Designing a nanobody against a DUF7344 protein

The target is a DUF7344 domain-containing protein from Haladaptatus sp. W1: MTGRQTRESTIELAGRRDTTLSATMLFDVLASPHRRFILTHMSPENEITVDELARRLVIWETDRMVTDTVDENSHRIRTKLVHVHLPKLADKGLIDYDREQGTVVLRETEALDAIEQFLELTDHL

The starting nanobody, numbered sequentially like the target, is: DVQLVESGGGLVQAGGSLRVSCAASGRTRRIGAMGWFRQAPGKEREFVAAINWSDGSTYYADSVKGRFTISRDSAKNTVYLQMNSLKPEDTAVYYCAAAPGWRISVRNFEELVDYWGQGTQVTVSS

Predicted starting complex, target first:
């Protein structure tokens, strides 16, 4: 059985084993405002539908926009969630994404804790 | 994993005052805003007030502006609703609610609620 080993530099916040997030992968995950929103604005371990997540993203983006456009923008955001954001977050073990059910669970993990600490630190100047 | 427990409801005469509180427990570090809804018999639940957990900004329904004040005690993970100049139409079950997120706008609170309390009855007699 051949396994693929990747050489990774992990951000050492808790001294934990087997974290798969390297510094490069951490920054890749956080490069998108939508992925940062998902990681900071979902209730961990609670199930949400992709449709509801898209709706919340649109509300967050369009804080000052007309409500009629929310449904149209939700479709666009849903497409990016399904094809880009959710697969990327699932590949890193940050969410469970059930494509058939159209559901997402943000997982309470050491990796999520590290991401939250990083985002809190940078938001404080 | 967040639990919200309301207290302080009761019977009060019109023109009177009452304070209700809501204590949050569990995974509270993810709470971005807390607030209150109410539901009168035979009516749909309606938004009352919300407070942003980090900056303390507030948002009120028009029907309660100037009469109700929401406040927080971050050390106790508790929000309060001070209700003054109460009217019979304020009679309802008052529900505590919480929304996740570190940087949410308090005016979006109603759309983002994930956690609900059991409710506390407020009755305003004429």
């Amino acid at each position: 059985m051949t396994g693929r080993q990747t050489r990774e530099s992990t951000i050492e916040l808790a001294g934990r084993r087997d974290t798969t997030l390297s510094a490069t992968m951490l920054f890749d995950v956080l490069a998108s405002p939508h992925r940062r929103f998902i990681l900071t604005h979902m209730s961990p371990e609670n199930e949400i539908t992709v449709d509801e997540l898209a709706r919340r993203l649109v509300i967050w983006e369009t804080d000052r926009m007309v409500t009629d456009t929310v449904d149209e923008n939700s479709h666009r955001i849903r497409t990016k969630l399904v094809h880009v954001h959710l697969p990327k977050l699932a590949d890193k073990g940050l969410i469970d994404y059930d494509r058939e059910q159209g559901t997402v669970v943000l997982r309470e993990t050491e990796a999520l804790d590290a991401i939250e600490q990083f985002l809190e630190l940078t938001d404080h100047l | 994993d967040v639990q919200l427990v309301e207290s302080g409801g009761g019977l009060v005469q019109a023109g009177g005052s009452l304070r209700v509180s809501c204590a949050a427990s569990g995974r509270t570090r993810r709470i971005g805003a807390m607030g209150w809804f109410r539901q009168a018999p035979g009516k749909e639940r309606e938004f009352v007030a919300a407070i942003n957990w980090s900056d303390g900004s507030t948002y009120y329904a028009d029907s309660v502006k100037g009469r109700f004040t929401i406040s927080r005690d971050s050390a106790k993970n508790t929000v309060y609703l001070q209700m003054n100049s109460l009217k019979p139409e304020d009679t309802a079950v008052y529900y505590c609610a919480a929304a996740p997120g570190w940087r949410i706008s308090v005016r979006n609170f109603e759309e983002l609620v994930d956690y609900w309390g059991q409710g506390t009855q407020v009755t305003v007699s004429s």

Every structure and binding effect here is computed rather than measured.

In the R30G, R107Q, Y115R variant, the predicted interaction is weakened relative to the starting design, our first template. Binder R30 in CDR1 normally hydrogen-bonds to the backbone of target L39 and M42 and forms a salt bridge with E116, which glycine cannot do. In CDR3, the variant also removes a like charge near target R64 and the tyrosine bonded to target S43. No reliable pose emerges to separate these effects.

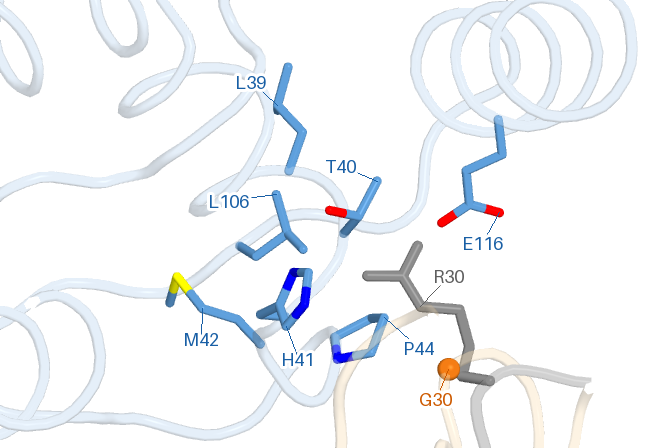
R30G near target L39, M42 and E116, with the old side chain gray, the new one orange and target residues blue. The close-ups each come from a single predicted structure, whose polar contacts are dashed; the text goes by what most predictions agree on, which may be fewer bonds.

Following R30F and P100Q, the nanobody is expected to bind more weakly. Phenylalanine lacks arginine's charge and hydrogen-bond donors, while glutamine puts a polar group where CDR3 proline rests against target H41 and M42. Either could matter, and the pose is again uncertain.

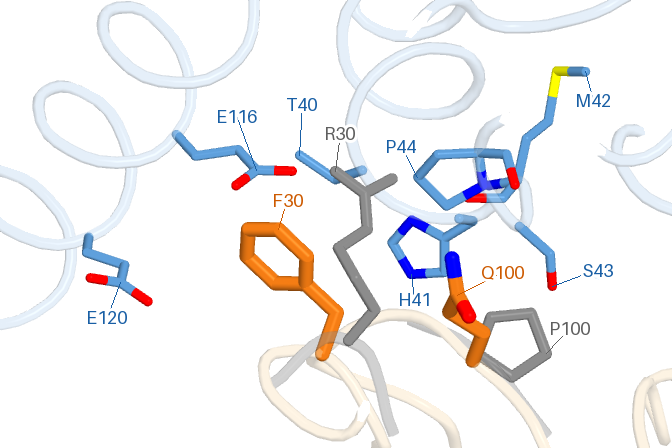
R30F and P100Q, overlaid on the earlier pose, near target H41, M42 and E116.

Applied to the template, R29S, S105N and N108Q are predicted to be roughly binding-neutral. S29 gives up the salt bridges to target D113 and E116, N105 gains a hydrogen bond to target D63, and Q108 still leans on target I59. Gain and loss may cancel, and the template stays.

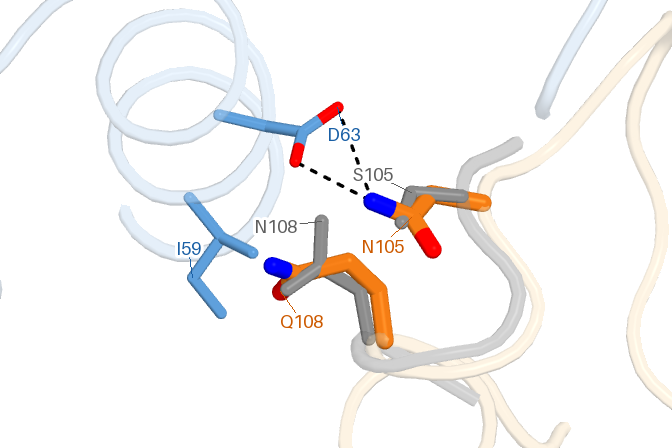
N108Q and S105N beside target I59 and D63.

The pair N108Q and L112M is a predicted improvement and becomes the template. Binder L112 packs against target R56, whereas the longer, flexible methionine also reaches F37 and W60 and bonds to R56 through its backbone. Q108 shifts toward target D63. Sulfur sits well against aromatic rings, making methionine the likelier contributor, though it is not tested alone.

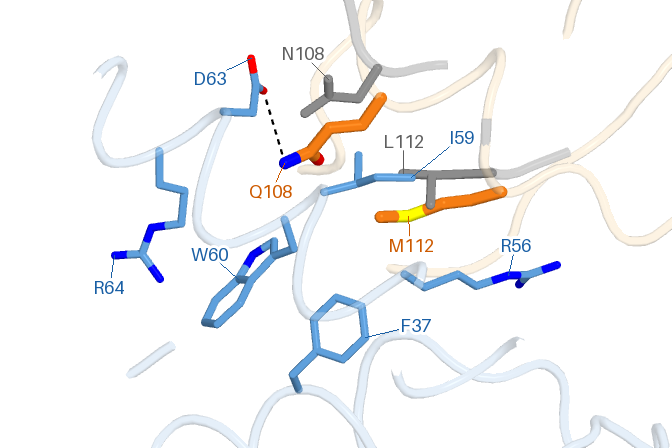
L112M and N108Q among target F37, R56, W60 and D63.

With E111D and Y115A, the modelled interaction is greatly weakened, and no dependable pose remains. Binder E111 pairs with target R55 and lies against I59, and the shorter aspartate may reach them less well. Alanine also removes the ring that covers target S43.

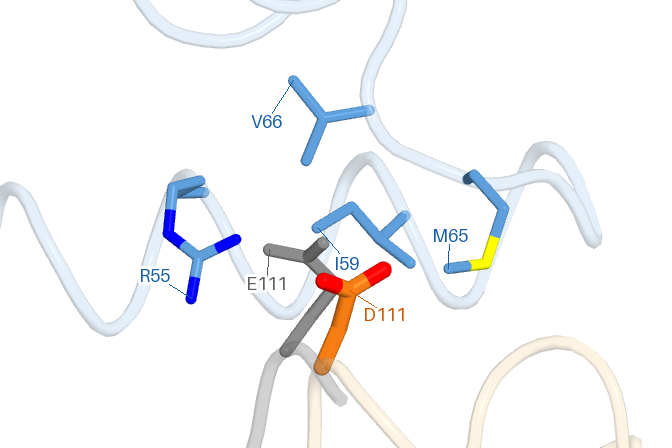
E111D near target R55 and I59.

After R27K and R30G, predicted binding is weaker. In CDR1, K27 preserves the salt bridge to target E108, but G30 loses its hold on target P44 and E116. Since lysine keeps the charge pairing, the missing R30 side chain is the more plausible cause.

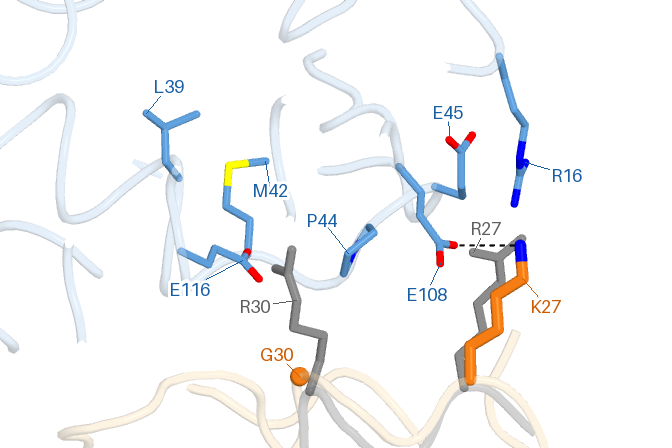
R30G and R27K near target P44, E108 and E116.

Together, I104L and E111F favor binding in the prediction, and both are carried forward. L104 meets target H41, where isoleucine had no stable contact. F111 trades the salt bridge with target R55 for packing on I59 and M65. That salt bridge is evidently dispensable here, perhaps because the neighboring nonpolar patch suits a phenyl ring.

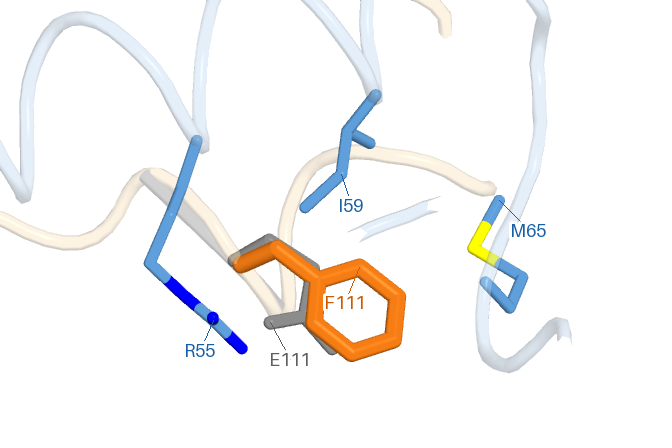
E111F beside target R55, I59 and M65.

The combination R103Y, F111W and D114L is a large predicted regression. In CDR3, Y103 and L114 exchange salt bridges with target D123 and R56 for packing around H41, W60, M42 and S43, while W111 finds the same partners as phenylalanine. Binder L104 loses target H41, suggesting that the added bulk disturbs the loop.

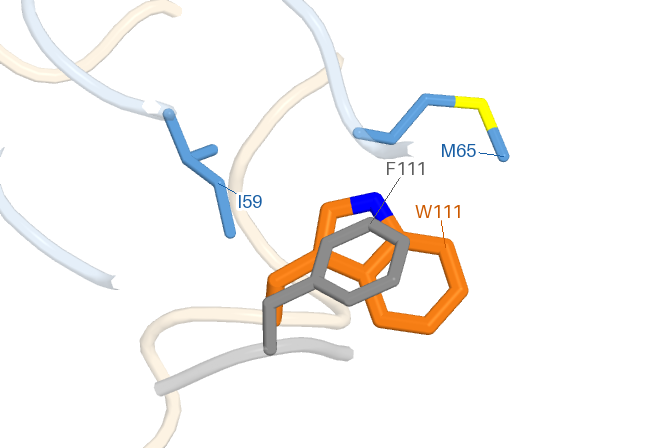
F111W against target I59 and M65.

In the R30W, G101Y, F111W variant, the computed interaction is weakened. W30 packs broadly and hydrogen-bonds to target E108, but forfeits the E116 salt bridge and the backbone bonds to L39, T40 and M42. Y101 rests on target T40, and W111 loses target M65. Larger rings apparently do not make up for these losses.

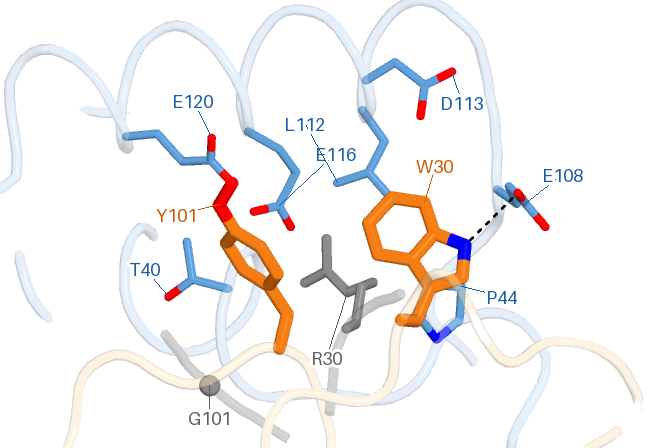
R30W and G101Y near target T40, P44, E108 and E116.

Following R29V, P100A and F111I, the design is expected to bind far more weakly, with no trustworthy pose. Valine cannot pair with target D113 and E116, alanine offers less surface to target H41, M42 and S43, and isoleucine replaces the ring on target I59 and M65. Their individual costs are unknown.

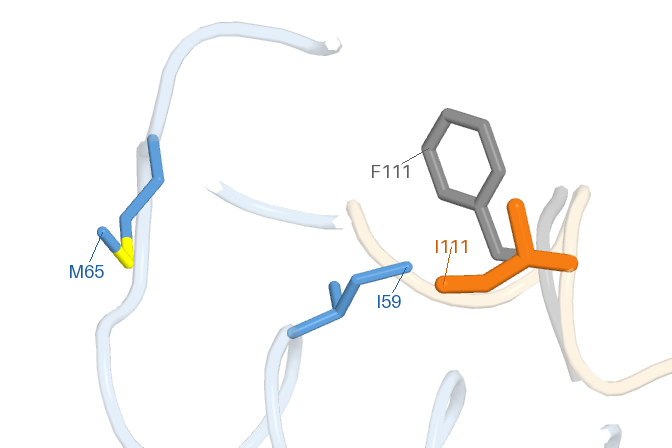
F111I near target I59 and M65.

On this template, G101A with R103S strongly disfavors modelled binding. A101 packs on target H41, which glycine only grazes, and S103 swaps the salt bridge with target D123 for a hydrogen bond to H41. Binder Q108 and M112 both lose contacts with target W60, so the loop may sit less well overall.

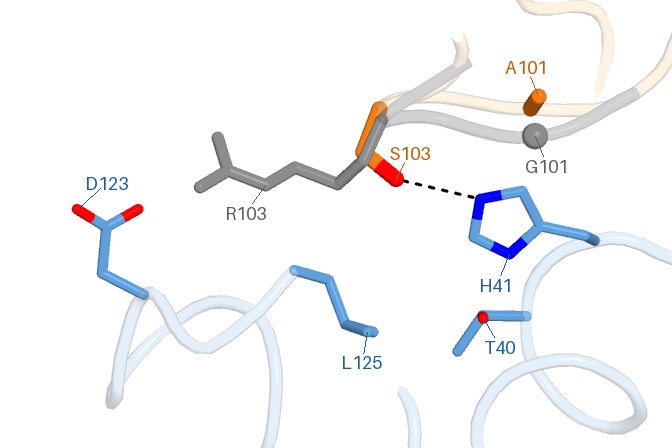
R103S and G101A near target T40, H41 and D123.

Pairing G101A with S105K gives a predicted regression. A101 again meets target H41, and both K105 and binder R107 form salt bridges with target D63, while binder L104 loses H41. These mostly attractive changes do not readily explain the result.

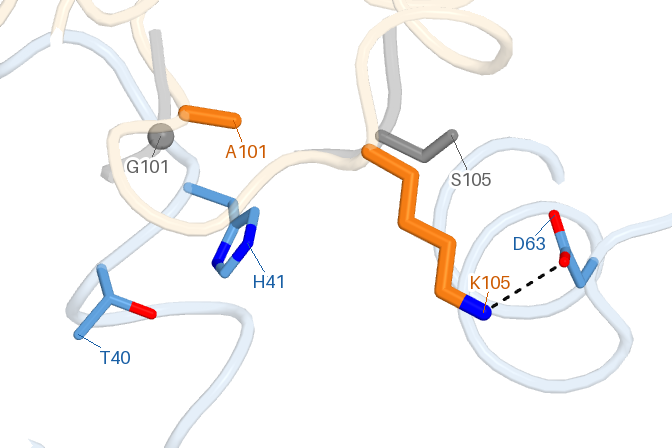
G101A and S105K near target H41 and D63.

With P100L, G101A and D114N, the predicted interaction is strengthened, giving a new template. Unlike proline, leucine has a backbone NH, and L100 gains a backbone hydrogen bond to target H41. N114 leaves target S43 and R56 to bond with the H41 backbone, while A101 makes only glancing contact. The benefit plausibly comes from this hydrogen bonding around H41.

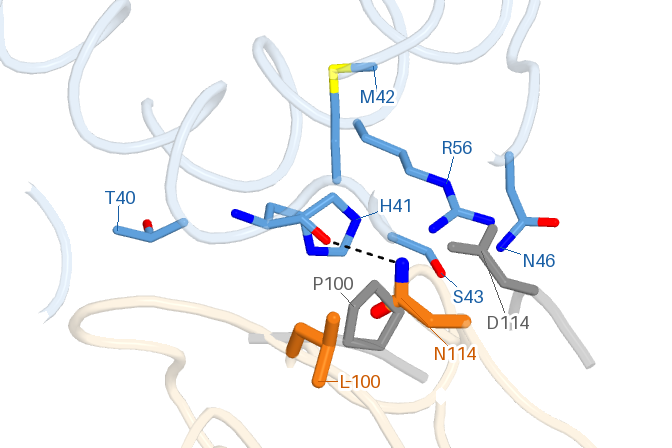
P100L and D114N around target H41, S43 and R56.

After R30E and L100Y, expected binding is much weaker and the pose unresolved. Glutamate would face the like charge of target E116 and cannot donate bonds to the nearby backbone. Tyrosine may also crowd target H41 and S43.

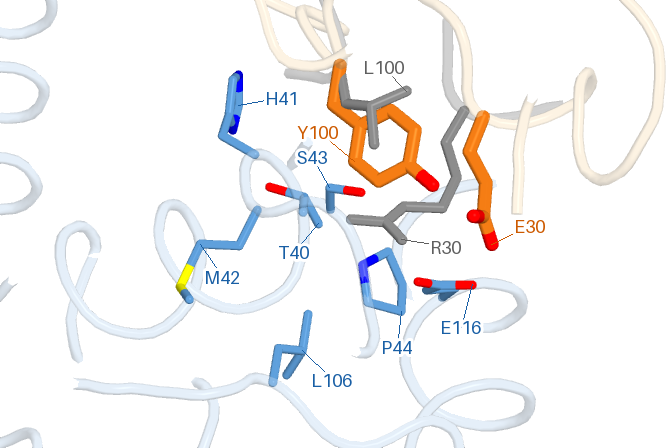
R30E and L100Y near target H41, S43 and E116.

Applied together, M112N and Y115L heavily disfavor predicted binding and leave no convincing pose. Binder M112 nestles among target F37, H41, R56, I59 and W60, a largely nonpolar pocket that short, polar asparagine probably fills poorly. Leucine also lacks the hydroxyl that tyrosine can offer target S43.

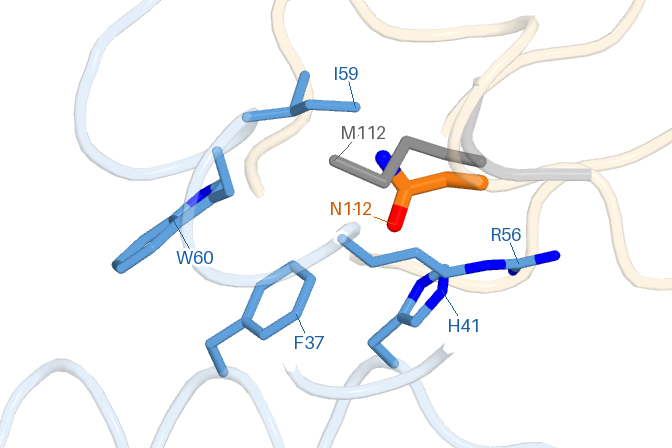
M112N, overlaid on the earlier pose, among target F37, R56, I59 and W60.

The set R30N, Q108L and N114F is a large computed regression. N30 merely brushes target E120 and L125, away from arginine's site. L108 and F114 find new packing, near target M65 and F37 respectively, but surrender hydrogen bonds to the backbone of I59, W60 and H41. Those bonds may be what keeps the loops in register.

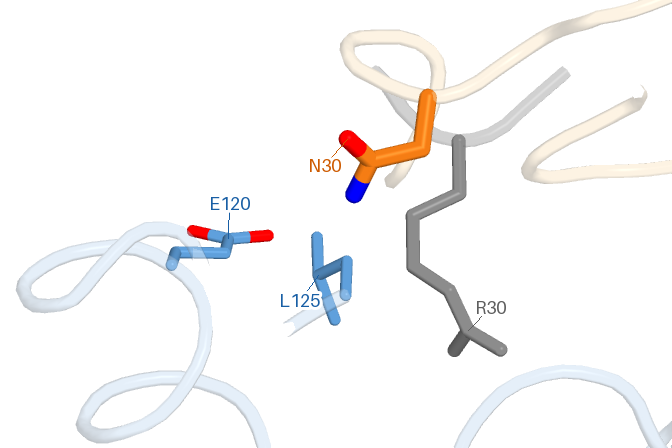
R30N near target E120 and L125, with the old binder overlaid on the new pose.

In the R103S, S105K variant, the modelled interaction is strengthened, and it becomes the template. S103 gives up target D123 to hydrogen-bond with W60, and K105 pairs with target D63. Binder A101 now packs on target F37 and T40 and bonds backbone to backbone with T40. Both mutations appeared in earlier regressions, so their value seems to depend on each other or on the L100 and N114 background.

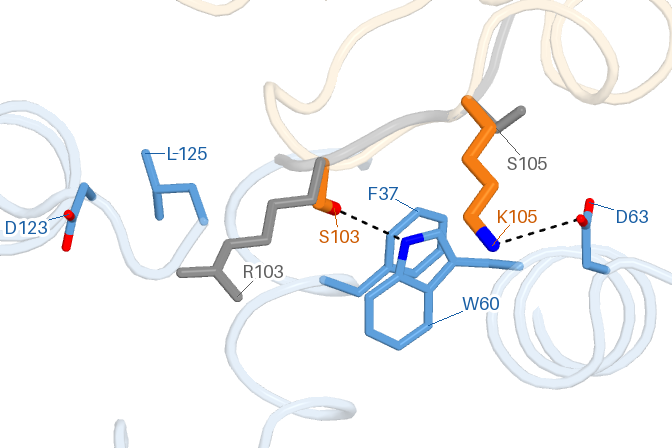
R103S and S105K near target W60, D63, D123 and L125.

Following L100P and F111Y, predicted binding is far weaker. Y111 keeps phenylalanine's contacts with target I59 and M65. Proline, however, loses the backbone bond to target H41, and neighboring binder A101 loses its hold on target F37 and T40. This points toward proline, though the added hydroxyl could contribute.

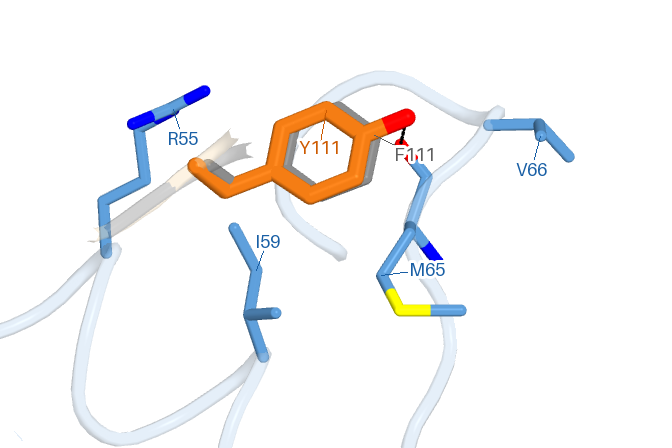
F111Y beside target I59 and M65.

The best design, predicted to bind far better than the start and with a confident interface, carries P100L, G101A, R103S, I104L, S105K, N108Q, E111F, L112M and D114N: DVQLVESGGGLVQAGGSLRVSCAASGRTRRIGAMGWFRQAPGKEREFVAAINWSDGSTYYADSVKGRFTISRDSAKNTVYLQMNSLKPEDTAVYYCAAALAWSLKVRQFEFMVNYWGQGTQVTVSS

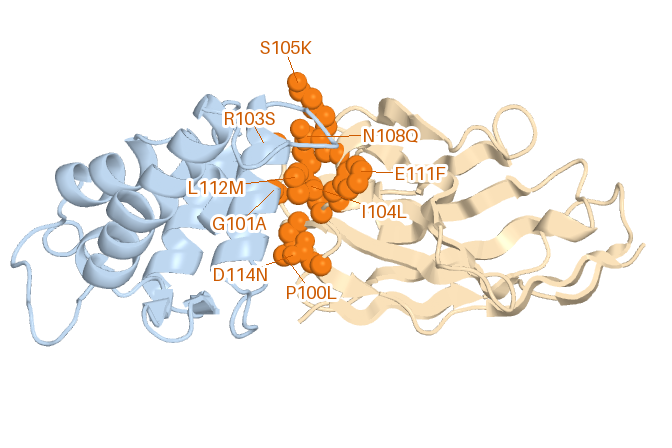
The final complex, with the target pale blue, the binder pale orange and the changed side chains as orange spheres.

The predictions favor a positively charged CDR1 facing target E108, D113, E116 and E120. Binder R30 stands out, pairing with E116 while donating hydrogen bonds to the target backbone at L39, T40 and M42. Every variant replacing it fares worse, although each carries other mutations too.

In CDR3, they favor methionine at 112 for the pocket around target F37 and W60, leucine at 104 beside F37, and phenylalanine at 111 over I59 and M65. Leucine at 100 and small alanine at 101 accompany backbone bonds to target H41 and T40. Polar binder residues complete the fit: S103 and Q108 toward target W60, N114 toward H41, Y115 toward S43, and K105 toward D63.

The models argue against returning proline to binder position 100, placing a short polar residue at 112, enlarging the ring at 111, or trading hydrogen bonds to the target backbone for bulk. Because these mutations come in groups, and some fare differently in different company, each preference is best read within the loop that surrounds it.